# Minibinder design against a Burkholderiales N-acetyltransferase

The target was an N-acetyltransferase from Burkholderiales.

Target sequence: MNEHKAQDRIVHEASPTHGVFFIEREGTRVAELTYQRGPKFATIDHTWVDDAMRGTGAGRRLVDAAVAWARTEQVKLRPVCSFARAVLQRVPEYSDVL

Starting binder sequence: QNKEEYERYKRIYLKYKELFDKMKTEDEAEELWVDFIEEMSKAGRPSEDKQKFFDLGAKEVLKVIAKIKLEKALQ

Predicted structure:
Amino acid sequence: MNEHKAQDRIVHEASPTHGVFFIEREGTRVAELTYQRGPKFATIDHTWVDDAMRGTGAGRRLVDAAVAWARTEQVKLRPVCSFARAVLQRVPEYSDVL
Amino acid sequence: QNKEEYERYKRIYLKYKELFDKMKTEDEAEELWVDFIEEMSKAGRPSEDKQKFFDLGAKEVLKVIAKIKLEKALQ
């Protein structure tokens, strides 16, 4: 469509058992967050942001997307990767999905 | 290498498969599932082989929870 200046669209690819939220730039994945669905929880097992995306808020935006998804799906999140854990612990408004 | 990663994931899966058999409550099984994912996450980057073992682990936790629910229903 048009040029996005500093931010790119988040894409969600999901199956019944796991999923990924990711950002692409020019056909290259530059940030991603993955989760594994269990009976009660979706467990965030991996968060990665390319060095070129550092300082852009990409990691936080991926966690925000996962939280919005968890609310829609009425599932709880468990972060086992350090970045997602830090965000979810620091943002009190996300306590409803923990 | 690919074979080394596969064997690492297999070792973790087999360990947790045994531990799941010892769970007595659904809450214990759910927490063990989170522990399994955490150990797998530290063992390497996402890959098709890793996801296959996540899927196998998911089947184990569902089996154990079903067993626990049945045992409760028969009491």

All structures and binding effects described here were computed by a model, and none is an experimental measurement.

Mutant 1 combined Ile37Tyr and Glu38Ile in the binder's second helix. Ile37 had rested against target Gln36 and Thr43, while Glu38 had touched target Val80 and formed a salt bridge with target Arg85. The pair was predicted to destabilize the complex severely, and the starting design remained the incumbent, or best design so far. The mutant could not be placed reliably on the target. Tyrosine may have been too bulky for its site, and isoleucine could not pair with arginine, but the two effects were inseparable.

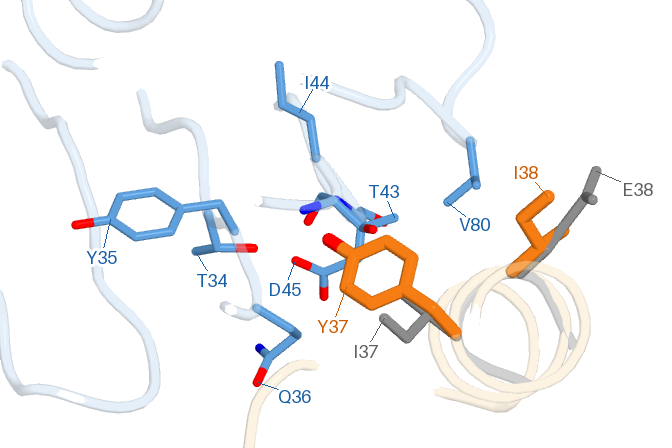
Ile37Tyr and Glu38Ile laid onto the earlier design's pose near target Gln36, Thr43 and Val80, with old side chains in gray, new ones in orange and target residues in blue. The close-ups each come from a single predicted structure, whose polar contacts are dashed; the discussion ignores those that don't recur across predictions.

Mutant 2 carried Glu38Tyr, plus Phe54Tyr and Asp55Ala in the third helix. Glu38 had paired with target Arg85, Phe54 had lain against target Gln36 and Asp45, and Asp55 had grazed target Thr17 and His18. This was a poorer predicted binder than the incumbent. Tyr38 still touched target Val80, Tyr54 added a hydrogen bond to target Asp45, and Ala55 made no lasting contact. The missing salt bridge was a plausible cause of the decline.

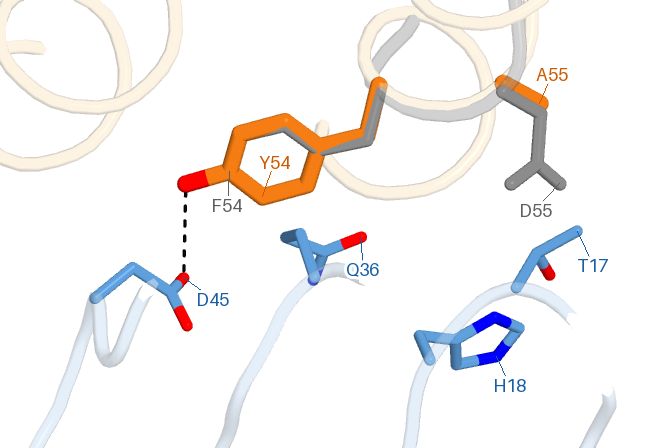
Phe54Tyr and Asp55Ala with target Thr17, His18, Gln36 and Asp45.

Mutant 3 made the changes Val34Lys, Ile37Glu and Glu38Tyr along the second helix. The old residues had met target Arg78, target Gln36 and Thr43, and target Val80 and Arg85, respectively. The model predicted a much less stable complex and found no trustworthy binding arrangement. Charge repulsion may have contributed, since the changes would put a lysine near target Arg78 and a glutamate near target Asp45, besides removing the salt bridge.

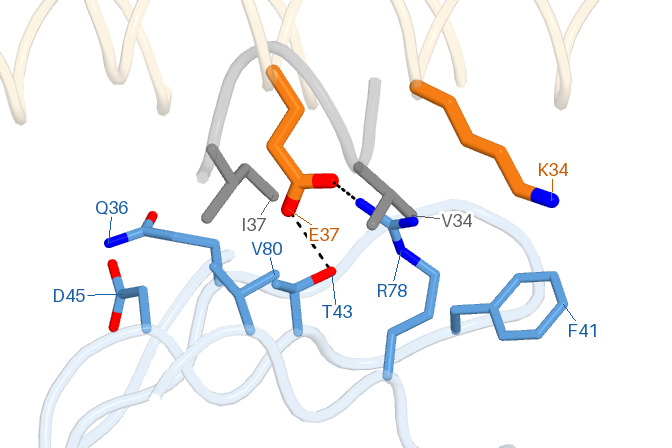
Ile37Glu and Val34Lys with target Gln36, Thr43, Asp45 and Arg78.

Mutant 4 reversed two charges with Glu30Lys and Glu38Lys. Glu30 had lain along target Pro39, Lys40 and Phe41, hydrogen bonding to the Lys40 backbone, and Glu38 had paired with target Arg85. The result was a far poorer predicted binder. Lys30 touched only target Phe41, Lys38 only target Val80, and binder Asp27 lost its salt bridge to target Lys40. A new bridge from binder Glu31 to target Arg78 did not compensate. Positive charges probably suited this basic stretch of the target badly.

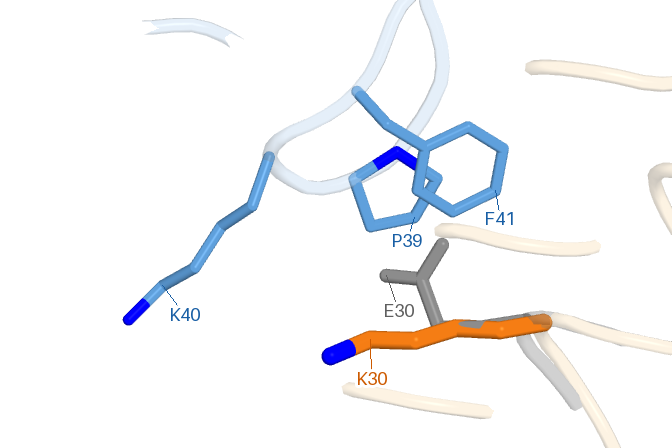
Glu30Lys with target Pro39, Lys40 and Phe41.

Mutant 5 tested Phe54Tyr alone, at the ring that lay against target Gln36 and Asp45. Predicted stability was essentially unchanged, so the incumbent stayed. Tyrosine kept those contacts and hydrogen bonded to target Asp45, perhaps gaining no more than it cost to pull the polar groups away from water. This suggested that the decline in mutant 2 came from Glu38Tyr, Asp55Ala or both.

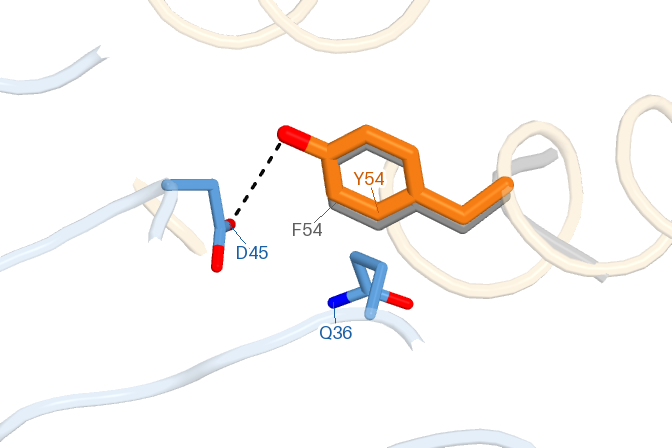
Phe54Tyr with target Gln36 and Asp45.

Mutant 6 introduced Pro46Asp in the loop between the second and third helices, where the proline had leaned on target His46. This single change was predicted to destabilize the complex greatly. Aspartate made no persistent contact with the target, although the bridge from binder Glu31 to target Arg78 appeared again. Proline probably supplied both a nonpolar surface for the histidine ring and a stiff backbone that held the loop in shape.

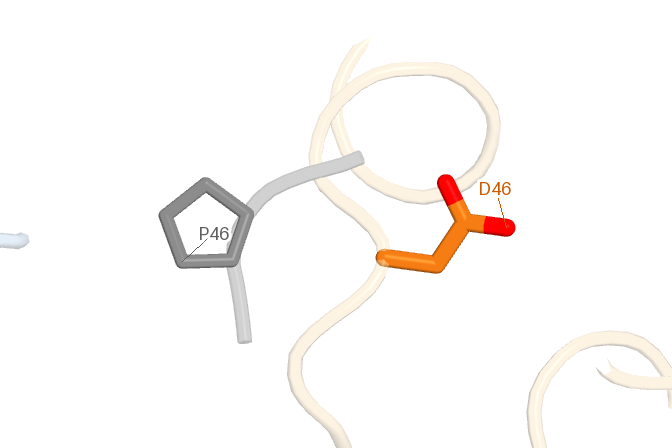
Pro46Asp, with the old binder laid onto the new pose and no target residue near enough to be drawn.

Mutant 7 shortened an acidic side chain with Glu30Asp. The glutamate had touched target Pro39, Lys40 and Phe41 and hydrogen bonded to the Lys40 backbone. The mutant was neither a better nor a poorer predicted binder, and it was not adopted. Aspartate stayed against target Lys40 and Phe41 but gave up the proline contact and the hydrogen bond, which suggested that these mattered little.

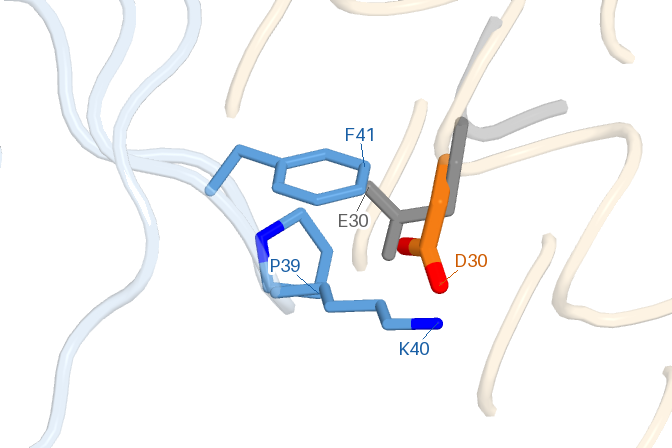
Glu30Asp with target Pro39, Lys40 and Phe41.

Mutant 8 carried Val34Asn, replacing a residue that had sat against target Arg78. The change was predicted to destabilize the complex. Asparagine kept that contact and even gained a hydrogen bond to target Thr43. The bond may not have repaid the cost of burying an amide where a nonpolar group had been, and asparagine also tends to be unfavorable in helices.

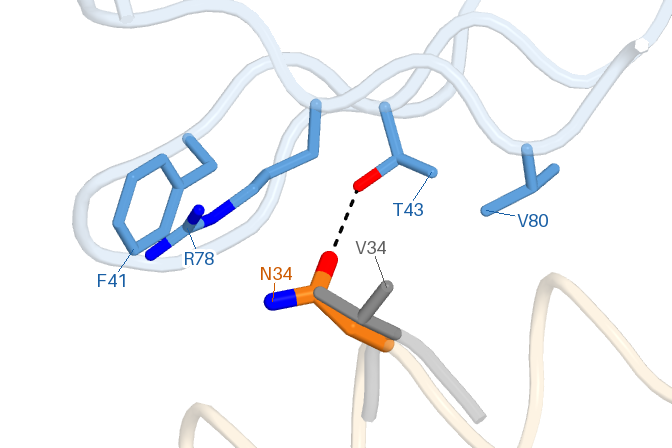
Val34Asn with target Phe41, Thr43, Arg78 and Val80.

Mutant 9 paired Ile37Val with Ala58Tyr. Ile37 had touched target Gln36 and Thr43, whereas Ala58, in the third helix, had made no regular contact. The pair was predicted to stabilize the complex, and this mutant became the incumbent. Valine kept the isoleucine's partners, and Tyr58 reached target Thr17 and Gly38. Binder Glu30 gained a hydrogen bond to the backbone of target Phe41 and binder Glu31 bridged to target Arg78, while binder Phe54 left target Asp45. The tyrosine plausibly covered unused surface, since glycine leaves room for a ring to approach the backbone, but neither change was tested alone.

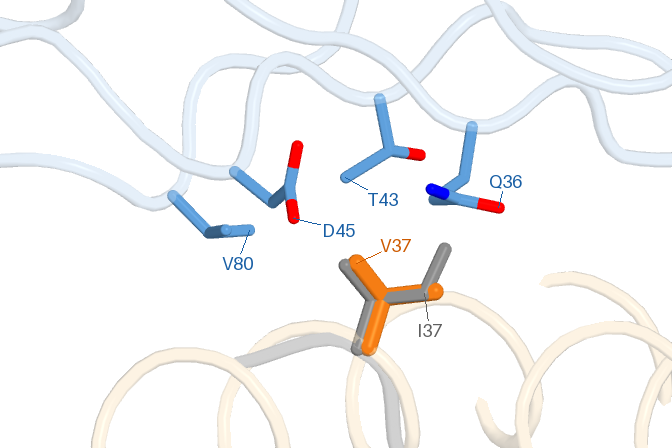
Ile37Val with target Gln36, Thr43, Asp45 and Val80.

Mutant 10 combined Asp27Leu, Glu31Leu and the reversion Val37Ile. The two acids had formed salt bridges with target Lys40 and Arg78, respectively, and Val37 had touched target Gln36 and Thr43. It was a poorer predicted binder than the new incumbent. Leu27 made no lasting contact, Leu31 settled against target Phe41, and Ile37 extended to target Asp45. Binder Val61 also lost touch with target Pro39. The added nonpolar contact apparently did not replace the charge pairs, though the reversion may have contributed too.

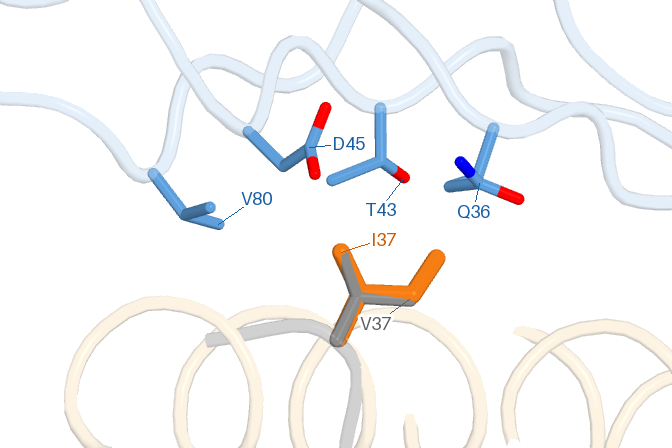
Val37Ile with target Gln36, Thr43, Asp45 and Val80.

Mutant 11 carried Val37Leu, Ser41Asn and Tyr58Leu. Val37 had met target Gln36 and Thr43, Ser41 in the second helix had hydrogen bonded to the backbone of target Asp45, and Tyr58 had covered target Thr17 and Gly38. A large destabilization was predicted. Both leucines kept their predecessors' partners, but Asn41 lost the hydrogen bond and only brushed target Asp45 and Val80. A close backbone contact may have required serine's small hydroxyl, although the leucines could also have fitted less well.

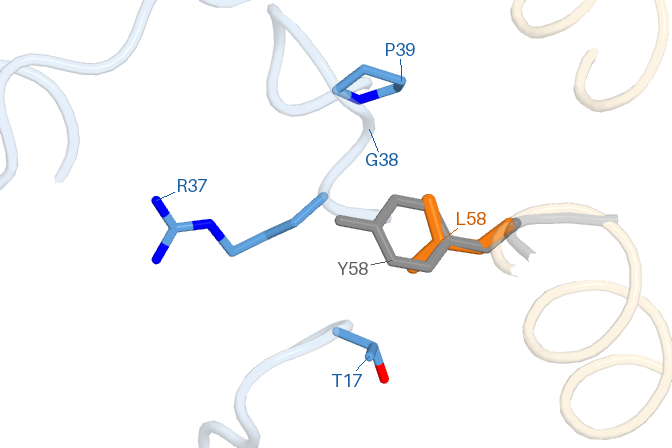
Tyr58Leu with target Thr17, Arg37, Gly38 and Pro39.

Mutant 12 joined Ser41Thr with Pro46Arg, altering the residues that had bonded to the target Asp45 backbone and leaned on target His46. This was a much poorer predicted binder. Thr41 touched target Asp45 and Val80 without the hydrogen bond. Arg46 formed a salt bridge with target Glu32 and touched target Thr34 and His46, but binder Glu38 lost its bridge to target Arg85. Together with mutants 6 and 11, this suggested that new contacts did not readily substitute for the geometry of the serine and proline.

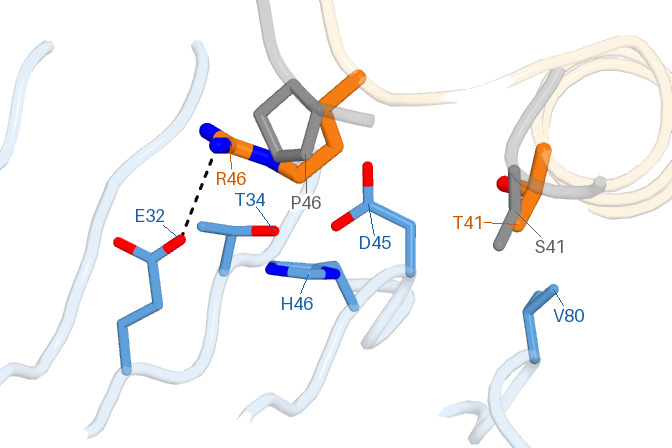
Pro46Arg and Ser41Thr with target Glu32, Thr34, Asp45, His46 and Val80.

Mutant 13 combined Glu38Arg and Gln51Asn. Glu38 had paired with target Arg85, and Gln51, in the third helix, had hydrogen bonded to target His18 and Gln36. The changes were predicted to destabilize the complex. Arg38 still touched target Val80 but brought a positive charge close to target Arg85, and Asn51 only skimmed the glutamine's partners. Repulsion at one site and insufficient reach at the other were both likely causes.

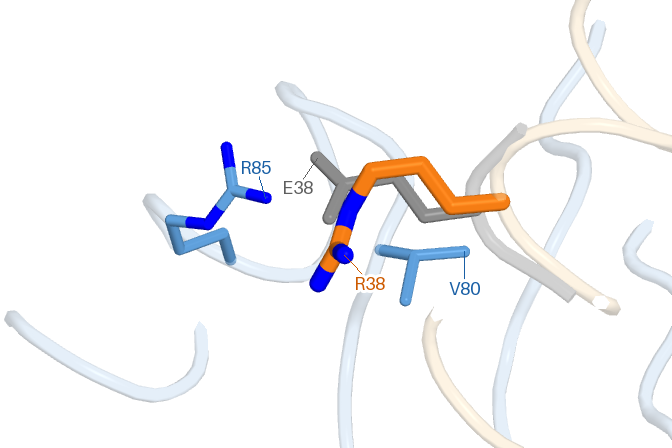
Glu38Arg with target Val80 and Arg85.

Mutant 14 made the changes Asp49Ala, Lys63Glu and Ile65Val. Of the old residues, only Ile65 had consistently touched the target, at Pro39. Predicted binding stayed about level, and none of the changes was kept. Ala49 and Glu63 stayed clear of the target, while Val65 made only faint contact with the proline. These positions seemed peripheral to the interface.

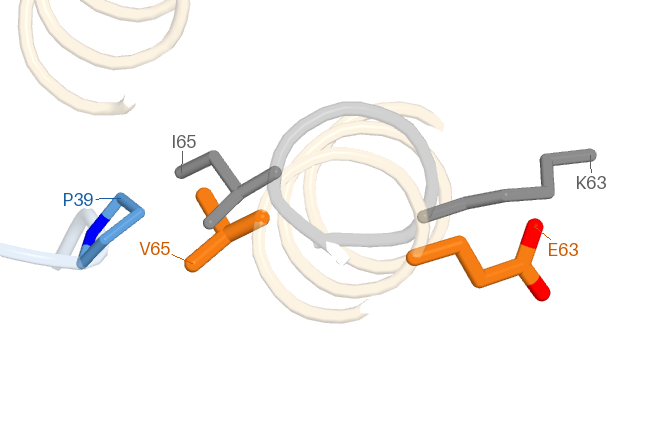
Ile65Val and Lys63Glu with target Pro39.

Mutant 15 carried Glu5Tyr, Glu30Ser and Leu62Met. Glu5, in the first helix, had made no regular contact, Glu30 had hydrogen bonded to the backbone of target Lys40 and Phe41, and Leu62 had grazed target Pro39. The mutant was a better predicted binder and replaced the incumbent. Tyr5 stayed off the target, Ser30 touched target Lys40 without the hydrogen bonds, and Met62 rested against target Pro39. Binder Trp33 also reached that proline, while binder Val37 met target Asp45 and binder Tyr58 met target Arg37. A small serine and a flexible methionine may have let the target loop nestle closer, though no change could be credited individually.

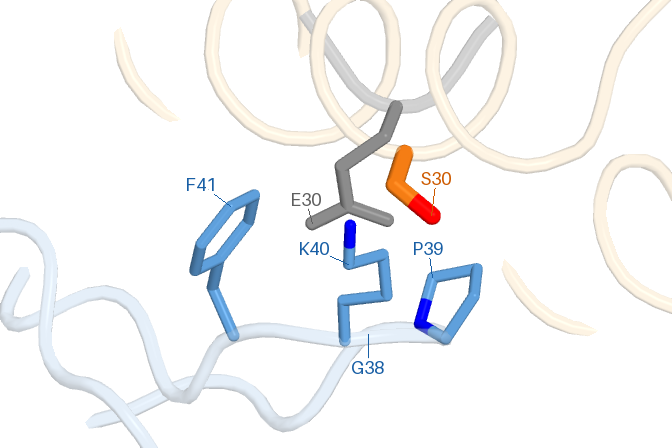
Glu30Ser with target Gly38, Pro39, Lys40 and Phe41.

Mutant 16 introduced Trp33His in the second helix, where the tryptophan had spanned target Arg37, Gly38 and Pro39. This change was predicted to stabilize the complex and was carried into a new incumbent. Histidine kept only the glycine and proline contacts. Binder Phe54 regained target Asp45 as binder Val37 lost it. The contacts did not explain the gain, although a smaller ring may have eased crowding beside the target loop.

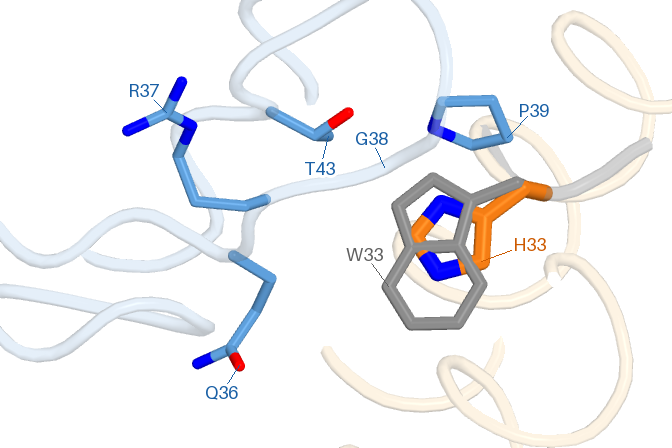
Trp33His with target Gln36, Arg37, Gly38, Pro39 and Thr43.

Mutant 17 paired Glu38Gln with Phe54Trp. Glu38 had touched target Val80 and paired with target Arg85, and Phe54 had lain against target Gln36 and Asp45. A poorer predicted binder resulted. Gln38 retained only the valine contact, and Trp54 kept the phenylalanine's partners, but binder Ser41 no longer rested against target Asp45. Since glutamine is nearly the shape of glutamate, the lost charge was a likely cause, though the larger ring may also have shifted the fit.

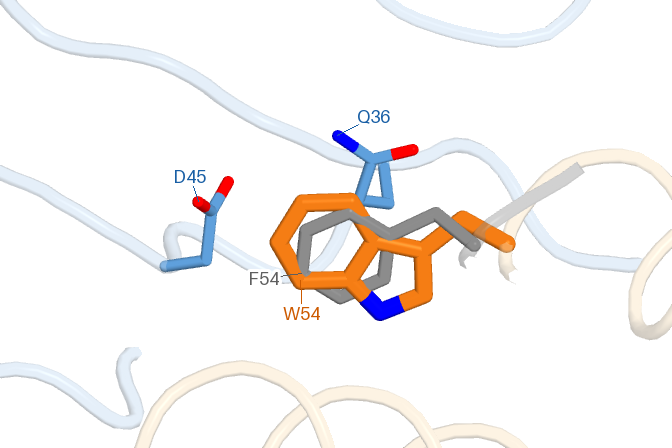
Phe54Trp with target Gln36 and Asp45.

Mutant 18 combined Gln51Glu and Met62Asp. Gln51 had hydrogen bonded to target His18 and Gln36, and Met62 had lain against target Pro39. The complex was predicted to be strongly destabilized, and no dependable docked structure emerged. Glutamate lacks glutamine's side-chain hydrogen bond donor, and aspartate would put a charge against a nonpolar ring, so either change could have been responsible.

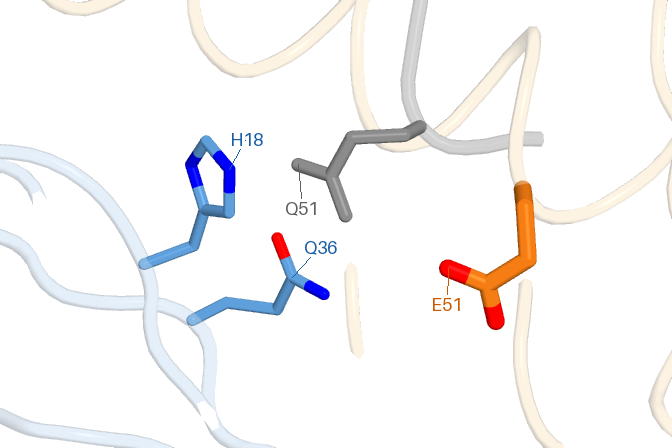
Gln51Glu with target His18 and Gln36.

Mutant 19 carried Asp27Trp, Glu38Asp and Phe54Asn. The acids had formed salt bridges with target Lys40 and Arg85, respectively, and Phe54 had covered target Gln36 and Asp45. It was a far poorer predicted binder, and the model could not settle on a position for it. Removing one acid, shortening another and losing an aromatic ring probably weakened several parts of the interface at once.

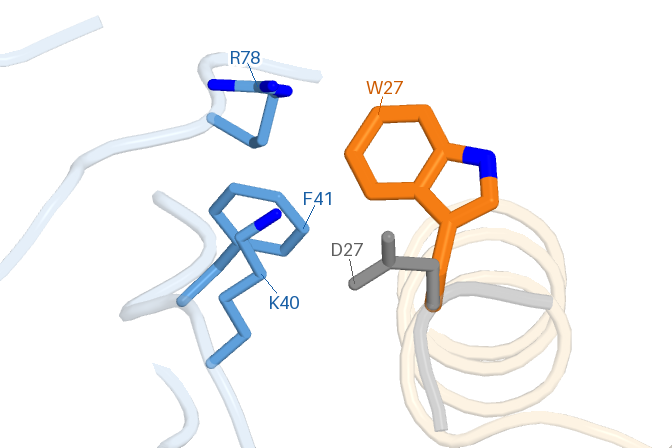
Asp27Trp laid onto the earlier design's pose near target Lys40, Phe41 and Arg78.

The best design overall was mutant 16, which carried Glu5Tyr, Glu30Ser, Trp33His, Ile37Val, Ala58Tyr and Leu62Met. It was a far better predicted binder than the starting design, and its interface was modelled with confidence.

Final binder sequence: QNKEYYERYKRIYLKYKELFDKMKTEDEASELHVDFVEEMSKAGRPSEDKQKFFDLGYKEVMKVIAKIKLEKALQ

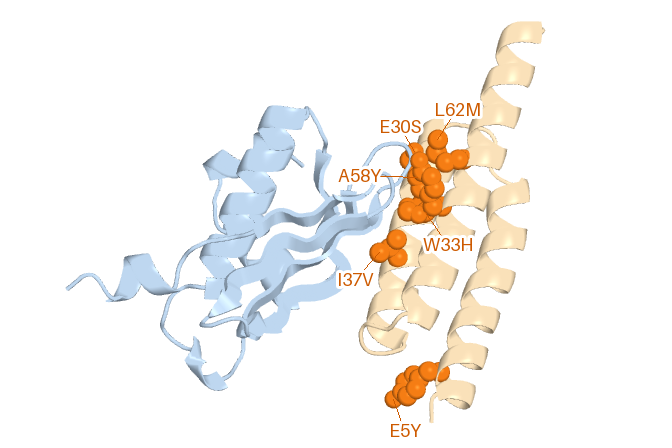
The whole final complex, with the target in pale blue, the binder in pale orange and the side chains that differ from the start as orange spheres.

The predictions favored a binder whose second helix presented acids to the target's basic residues: Asp27 to target Lys40, Glu31 to target Arg78 and Glu38 to target Arg85. Every mutant that replaced Glu38 fared worse, though each also carried other changes. Beside these acids, the predictions favored compact nonpolar residues, with Val34 against target Phe41 and Arg78 and Val37 against target Gln36 and Thr43. Ser41 bonded to the target Asp45 backbone, Pro46 met target His46, and Gln51 had the reach to bond with target His18 and Gln36. Binder position 54 accepted phenylalanine or tyrosine against target Gln36 and Asp45.

Around the target loop from Gly38 to Phe41, all the predicted gains involved reshaping the binder's surface. The favored arrangement had a small Ser30, histidine in place of tryptophan at 33, a Tyr58 ring over target Thr17, Arg37 and Gly38, and nonpolar Val61, Met62 and Ile65 around target Pro39. Of the retained changes, only Trp33His was tested alone. The predictions argued against replacing Pro46 or making Val34 polar. Less directly, they argued against positive charges facing the target's basic residues, bulky or charged side chains at binder position 37, an acid at 62, and substitutions that cost Ser41 or Gln51 their hydrogen bonds.